# Nanobody substitutions against a bacterial GIY-YIG domain

The site on this bacterial GIY-YIG domain-containing protein posed a mixed chemical problem. It combined strands, whose backbone offers hydrogen bonds, with aliphatic and aromatic side chains and a scattering of charges. A binder had to cover the nonpolar surface without leaving polar groups buried and unpaired.

Target sequence: MSGEEGYYIYILSCSDGTLYTGSTNNLLARLEKHNQGEGARYTRGRRPVTLVYSEFAASKSDALKRERQIKKMTRAAKLALIK

Starting nanobody (VHH): QVQLVESGGGLVQAGDSLRLSCAASGRTSSIIGGGWFRQALGKEREFVAVILWIGDTTYYTDSVKGRFTISRDNAKNTVYLQMNSLKPEDTAVYYCARQRGFRLLTPGDESLFNYWGQGTQVTVSS

Co-folded model of the target and the binder:
């Protein structure tokens, strides 16, 4: 399993234009699962999804805290991370 | 720790081609993409090209579109830059780099790149 040395927090753009935030220890595998319909209930009906942002975290705890922070952001704030 | 080794630079004539290679070794599991930057004498280092592992998606600076192609060989942990129709203004030290983060609207932002090679000189004479 690649990616076991850290965690990613990521934002996906969904087919309906909405944004989905998640975290994972294997970004490539997780994106594939989302597009196969095995990732999350939210993204299953909104495929295809594309990666628009990611950042690395050295621990799962930091990644989960950061994921919660990003999930609380407005759409405008999330779009600011992307640019 | 990741080590990057560039090769393939040299002196060529305008109109010639070169292929740069960038082999990575070490702990590469957190890397999600690779790219090339260049710095001409007396100028700021500038983005040239990047390829993401996800989808093999590529981005290029405008001045090289249609002439340069970035690619990778996952089995060899190597990223390539094929440079065709070279011009004197392409003369620079070329640096390969690897990234752990991504931002769609600024994919060539140097802050995304965590590991850098030592550089290889490309000189294009008129």
């Amino acid at each position: 399993m690649s990616g076991e040395e850290g965690y990613y927090i990521y934002i996906l753009s969904c087919s309906d234009g909405t944004l989905y935030t998640g975290s994972t220890n294997n970004l490539l595998a997780r994106l594939e699962k989302h597009n196969q319909g095995e990732g999350a209930r939210y993204t299953r009906g909104r495929r295809p999804v594309t990666l628009v942002y990611s950042e690395f975290a050295a621990s799962k705890s930091d990644a989960l805290k950061r994921e919660r922070q990003i999930k609380k952001m407005t759409r405008a704030a999330k779009l600011a991370l992307i640019k | 720790q990741v080590q990057l080794v560039e090769s393939g630079g040299g002196l060529v004539q305008a109109g010639d081609s070169l292929r740069l290679s960038c082999a990575a070794s070490g702990r590469t599991s957190s890397i999600i993409g690779g790219g090339w930057f260049r710095q001409a004498l007396g100028k700021e280092r500038e983005f040239v090209a990047v390829i993401l592992w996800i989808g093999d998606t590529t981005y290029y600076t405008d001045s090289v579109k249609g002439r340069f192609t970035i690619s990778r060989d996952n089995a060899k942990n190597t990223v390539y830059l094929q440079m065709n129709s070279l011009k004197p203004e392409d003369t620079a030290v070329y640096y390969c780099a690897r990234q752990r983060g991504f931002r769609l609207l600024t994919p060539g932002d140097e802050s995304l790149f965590n590991y850098w090679g030592q550089g290889t000189q490309v000189t294009v004479s008129s």

All structures and binding outcomes here came from computation, not experiment. Residues are numbered sequentially along each chain, without an antibody numbering scheme.

Initially, the binder's CDR3 ran along the target's V52 to F56 and reached its terminal I82 and K83. CDR1 met target Y8, L27 and F56, while CDR2 lay against the helix bearing L27, L28 and L31. Each variant was built on the incumbent, the best design up to that point.

## G101T

Carrying G101T in CDR3, the binder was predicted to bind far worse than the incumbent. The glycine had only grazed target S54, and with threonine no reliable complex emerged. A side chain branched at its beta carbon may have crowded the strand or restricted the loop's backbone.

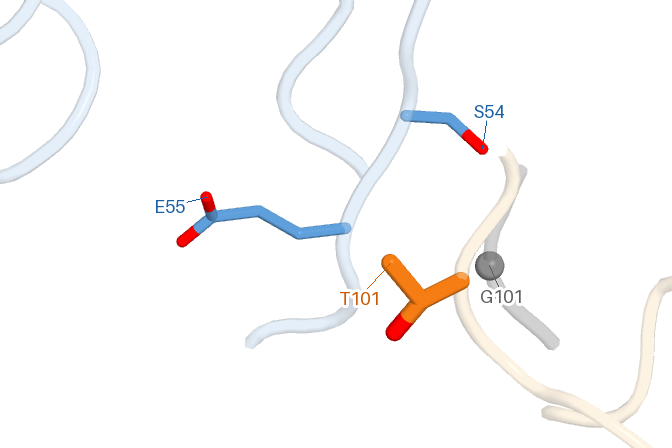
Close-up of G101T beside target S54 and E55, with the old side chain gray, the new one orange and target residues blue. Each close-up shows one of several predicted models, with close polar atoms joined by dashes; the text goes by what most predictions agree on, which may be fewer bonds.

## T106K

For this binder, T106K in CDR3 was expected to hinder binding. Both threonine and lysine rested against target K83, so the contacts did not explain the decline. Repulsion between the lysines was a plausible cause.

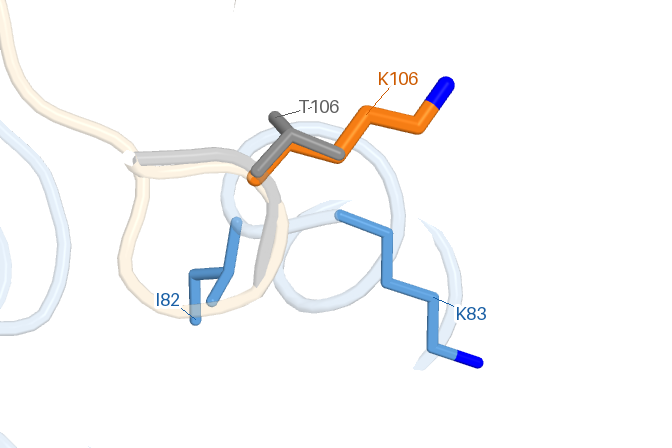
T106K with target I82 and K83.

## F102R

Given F102R in CDR3, the model expected greatly diminished binding. Phenylalanine had packed against target L51 and V52 while its backbone hydrogen-bonded to S54. Arginine left the binder without a credible placement, probably because its charged tip was a poor replacement for a ring on nonpolar surface.

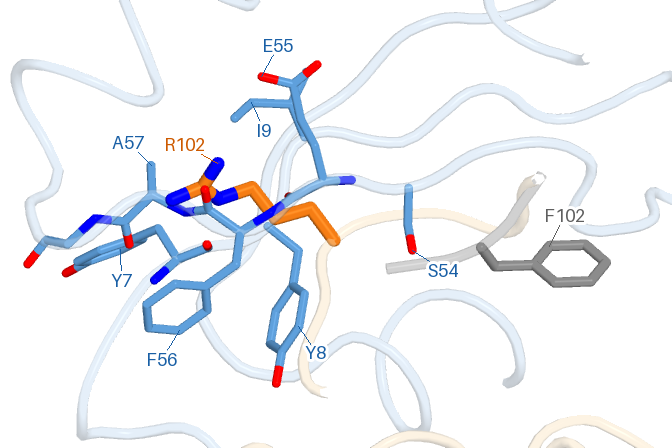
F102R laid onto the earlier design's pose, with target Y7 to I9 and S54 to A58.

## L104D

The predicted outcome of L104D in CDR3 was a large loss of binding. Leucine had both covered target V52 and paired with its backbone. No dependable pose was found with aspartate, which presumably removed hydrophobic cover and put a carboxylate where it would be poorly solvated.

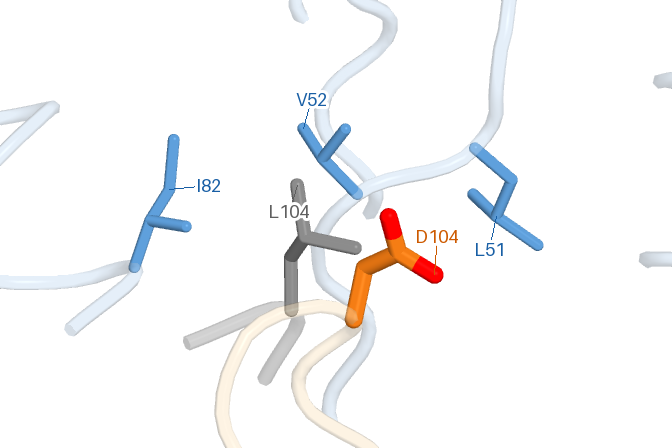
L104D with target L51, V52 and I82.

## R100L and G101N

Carrying R100L and G101N in CDR3, the binder was predicted to bind better than the incumbent. Leucine took over arginine's contact with target F56, offering the ring an uncharged partner. Asparagine replaced glycine's glancing contact with target S54 by a hydrogen bond to the F56 backbone.

Either substitution could have driven the gain, and both were carried forward. Position 101 evidently could hold a side chain, at least alongside L100, so threonine's problem may have been its shape.

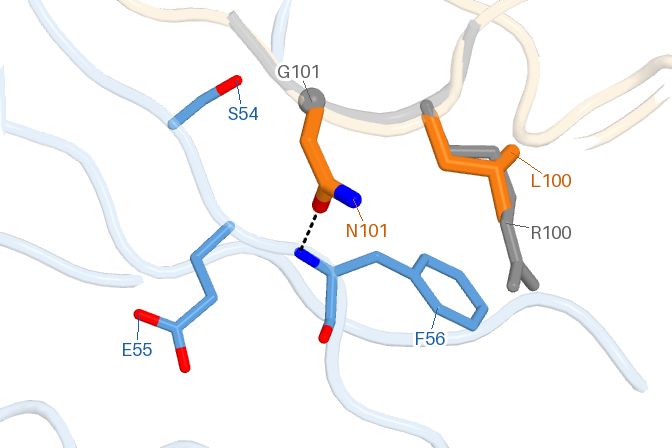
R100L and G101N with target S54, E55 and F56.

## L104P

For this binder, L104P was expected to hinder binding severely. Leucine's packing and backbone pairing with target V52 gave way to an uncertain pose. Proline lacks an amide hydrogen and constrains the chain, so it probably disrupted the pairing despite being nonpolar.

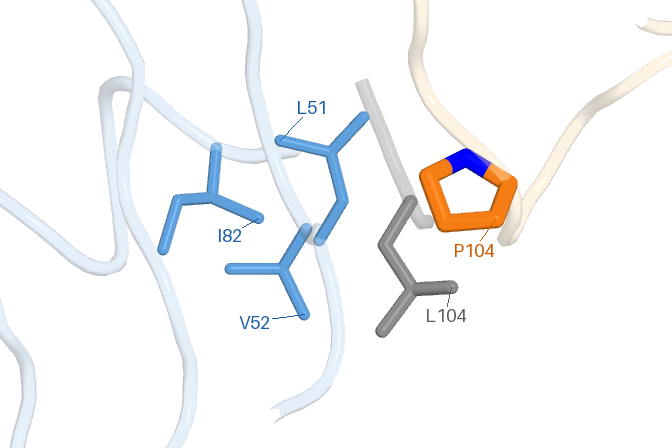
L104P with target L51, V52 and I82.

## F102L

Given F102L, the model expected sharply diminished binding. The complex could no longer be placed with confidence once leucine replaced the ring against target L51 and V52. Hydrophobicity alone thus seemed insufficient, and phenylalanine's size or flat shape probably mattered.

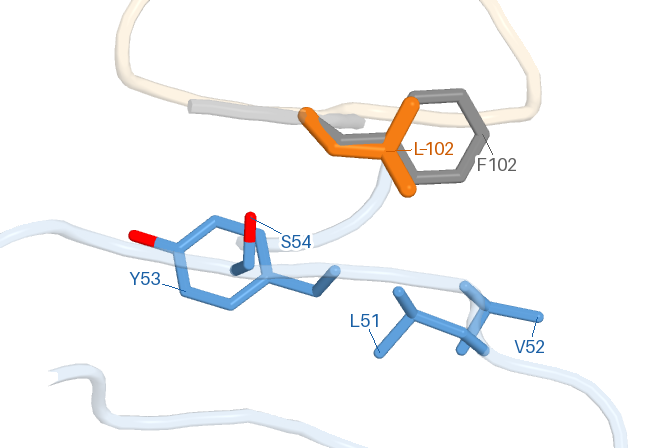
F102L with target L51, V52, Y53 and S54.

## L100M

The computed outcome of L100M was no real change in binding. Methionine lay against target F56 as leucine had, suggesting that either flexible nonpolar chain could serve. The incumbent kept L100.

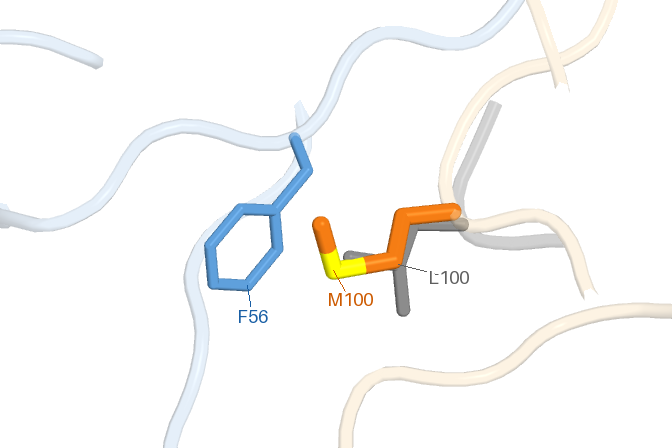
L100M with target F56.

## S30M

Carrying S30M in CDR1, the binder was predicted to bind better than the incumbent. Serine had touched target F56 and made a backbone hydrogen bond to Y8. Methionine preserved both and added packing against target E5, G6, Y7 and Y8. Its longer chain apparently filled space near the aromatic rings that serine had left open. M30 joined the incumbent.

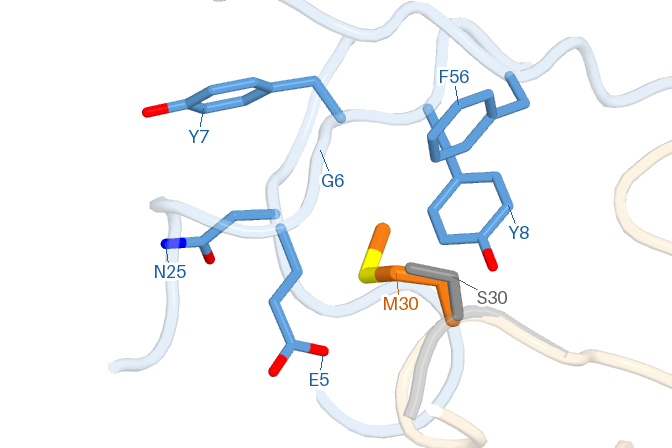
S30M with target E5 to Y8, N25 and F56.

## S29A

For this binder, S29A in CDR1 was modelled as essentially binding-neutral. Serine's hydrogen bond to target E5 disappeared, and alanine only brushed E5 and Y8. Elsewhere, binder R103 gained contact with target L81. The lost bond may have been worth little because water could replace it. S29 stayed.

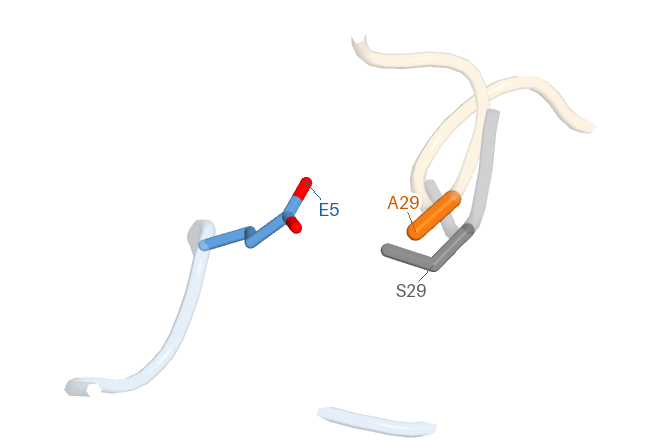
S29A with target E5.

## R103G

Given R103G in CDR3, the model expected greatly diminished binding. Arginine had lain against target Y53 and I82, linking a strand to the terminal helix, and glycine yielded no convincing complex. Lost packing and a more flexible backbone could both have contributed. Whether the charge mattered was not established.

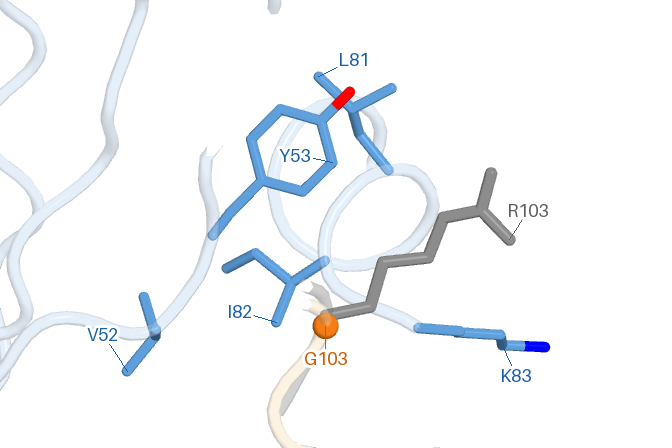
R103G with target V52, Y53, L81, I82 and K83.

## L105D

The predicted outcome of L105D in CDR3 was a loss of binding. Aspartate retained leucine's backbone pairing with target I82 and its contacts with I82 and K83, although binder M30 lost touch with target Y7. Despite the neighbouring lysine, a carboxylate was probably a poorer match for these hydrocarbon surfaces.

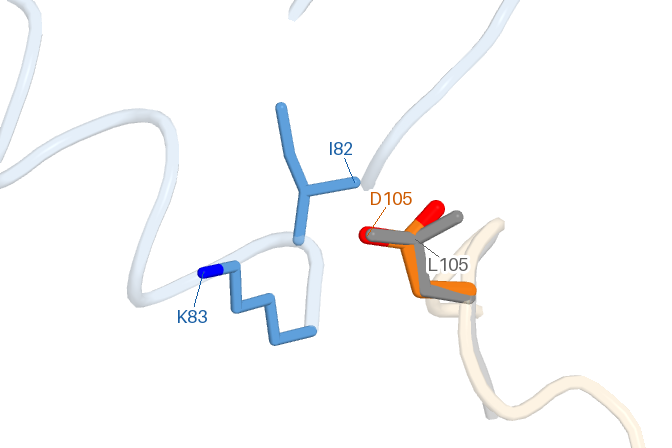
L105D with target I82 and K83.

## I32M

Carrying I32M in CDR1, the binder was predicted to bind worse than the incumbent. Methionine met target Y8 and L27 just as isoleucine had, and binder N101 gained contact with target E55. These contacts did not account for the loss, though the stiffer, branched isoleucine may have fitted more closely.

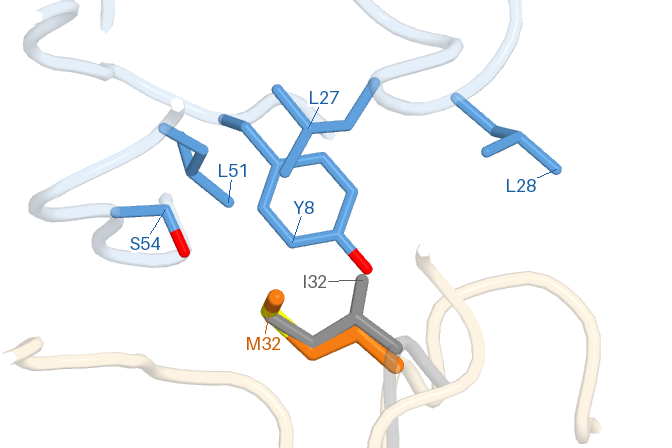
I32M with target Y8, L27, L28, L51 and S54.

## L100Y and L105Y

For this binder, L100Y with L105Y was expected to hinder binding. Y100 still met target F56, while Y105 kept the packing against target I82 and K83 and the backbone bond to I82. The larger rings found no new partners and may have fitted less well, but neither could be blamed individually.

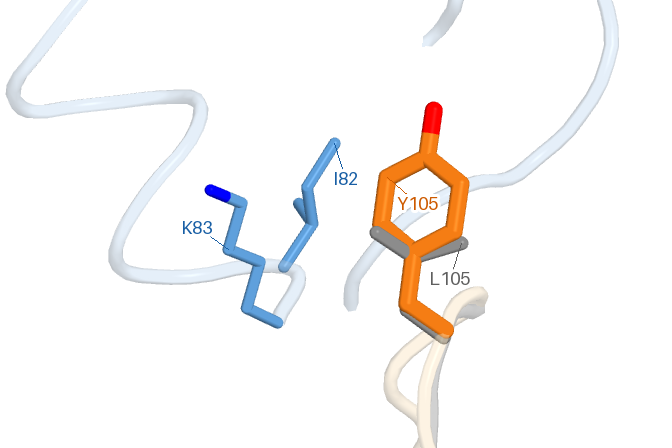
L105Y with target I82 and K83.

## I32H and L100F

Given I32H and L100F, the model expected severely diminished binding. Isoleucine had contacted target Y8 and L27, and leucine had contacted F56, but the variant had no trustworthy pose. A polar imidazole in a nonpolar setting, a rigid ring against F56, or both could have been responsible.

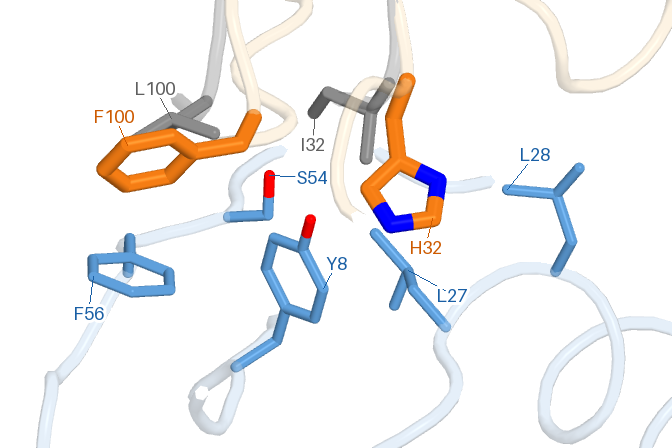
I32H and L100F laid onto the earlier design's pose, with target Y8, L27, L28, S54 and F56.

## F102V

The predicted outcome of F102V was a large loss of binding. Valine kept the backbone hydrogen bonds to target S54 and still reached L51, but no longer V52. Binder I54 gained contact with target L51, while binder L105 lost its backbone bond to target I82. As with leucine, a smaller aliphatic group seemed unable to replace the ring, and here the disturbance extended along CDR3.

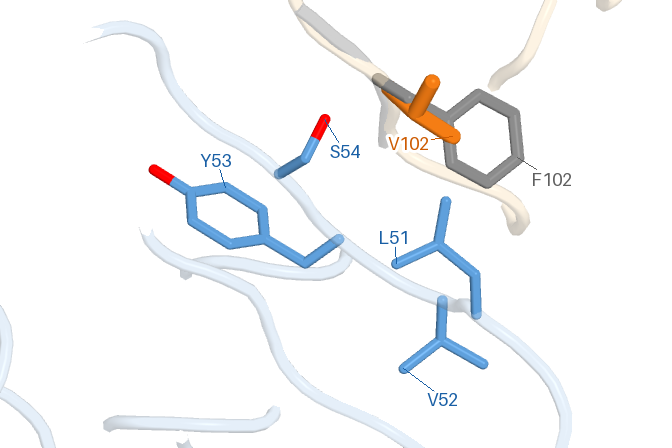
F102V with target L51, V52, Y53 and S54.

## I31T

Carrying I31T in CDR1, the binder was predicted to bind much like the incumbent. Isoleucine had hardly reached target Y8, whereas threonine formed a backbone hydrogen bond with target G3. Binder S29 and W53 picked up packing against target E5 and S2, respectively, but binder M30 lost its packing against target G6, Y7 and Y8. Gains and losses may have cancelled, and I31 stayed.

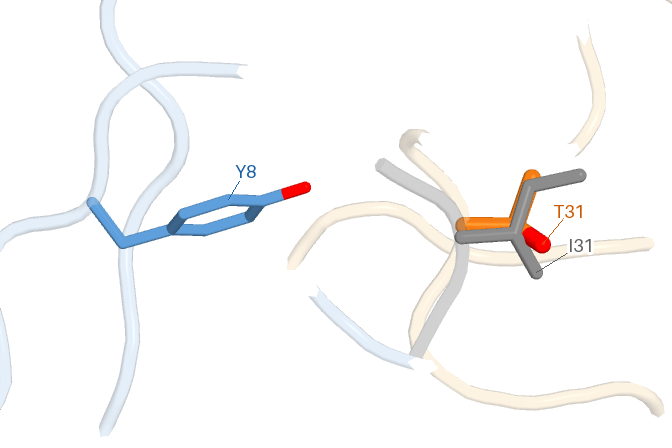
I31T with target Y8.

## T106S

For this binder, T106S was expected to help binding. Threonine's packing against target K83 became a hydrogen bond from serine to the K83 backbone. Removing the methyl group may have let the hydroxyl approach more favorably. Binder F102 gave up a hydrogen bond to target S54 but kept its main-chain pairing there. S106 was carried forward.

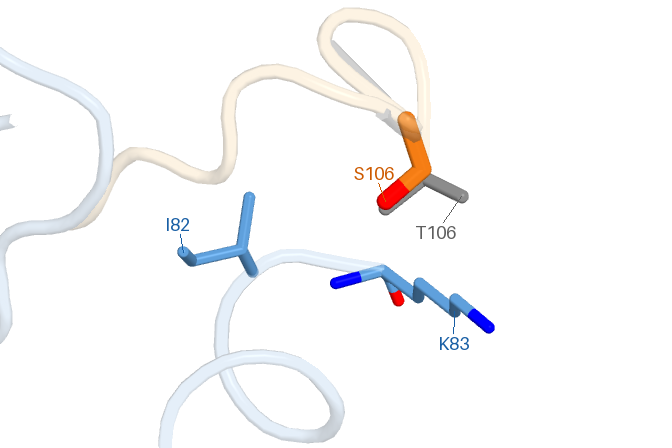
T106S with target I82 and K83.

## The resulting design

The best design combined S30M, R100L, G101N and T106S. It was predicted to bind far better than the starting nanobody, with a confidently modelled interface.

Final sequence: QVQLVESGGGLVQAGDSLRLSCAASGRTSMIIGGGWFRQALGKEREFVAVILWIGDTTYYTDSVKGRFTISRDNAKNTVYLQMNSLKPEDTAVYYCARQLNFRLLSPGDESLFNYWGQGTQVTVSS

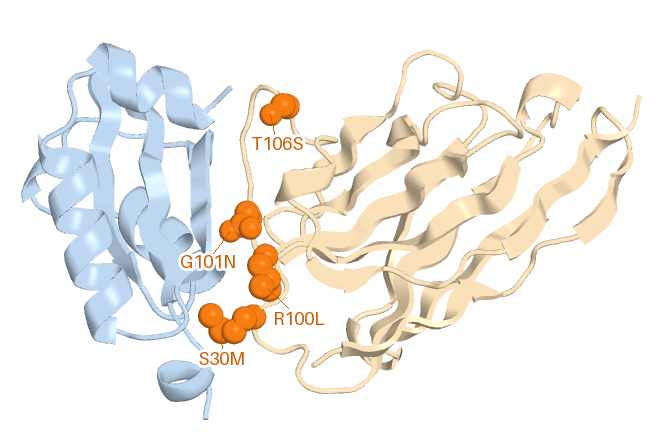
The whole final complex, with the target pale blue, the binder pale orange and side chains differing from the start shown as orange spheres.

## What the target wants from a binder

The predictions favored a CDR3 that paired its backbone with target S54, V52 and I82 while covering the adjacent nonpolar surface. Binder positions 102 to 104 tolerated none of the replacements tried. They favored phenylalanine against target L51 and V52, arginine along Y53 and the terminal helix, and leucine over V52. Smaller or charged residues at 102, glycine at 103, and aspartate or proline at 104 were the choices to avoid.

On either side of this core, the predictions favored leucine or methionine at binder position 100 against target F56, accompanied by asparagine at 101, and leucine at 105 followed by a small serine able to bond to the target's K83 backbone. Threonine at 101, aspartate at 105 and lysine at 106 were disfavored. Aromatics at 100 and 105 appeared only in paired substitutions that fared worse, so their individual effects remained unresolved.

In CDR1, the predictions favored methionine at 30 against target Y8 and F56, and isoleucine at 32 against Y8 and L27, while positions 29 and 31 accepted the substitutions tried. Binder I54 in CDR2 covered target L27, L28 and L31 but was never varied. Overall, the modelled site favored closely fitted hydrophobic side chains around intact backbone pairing, with small polar residues placed to reach the target's main chain.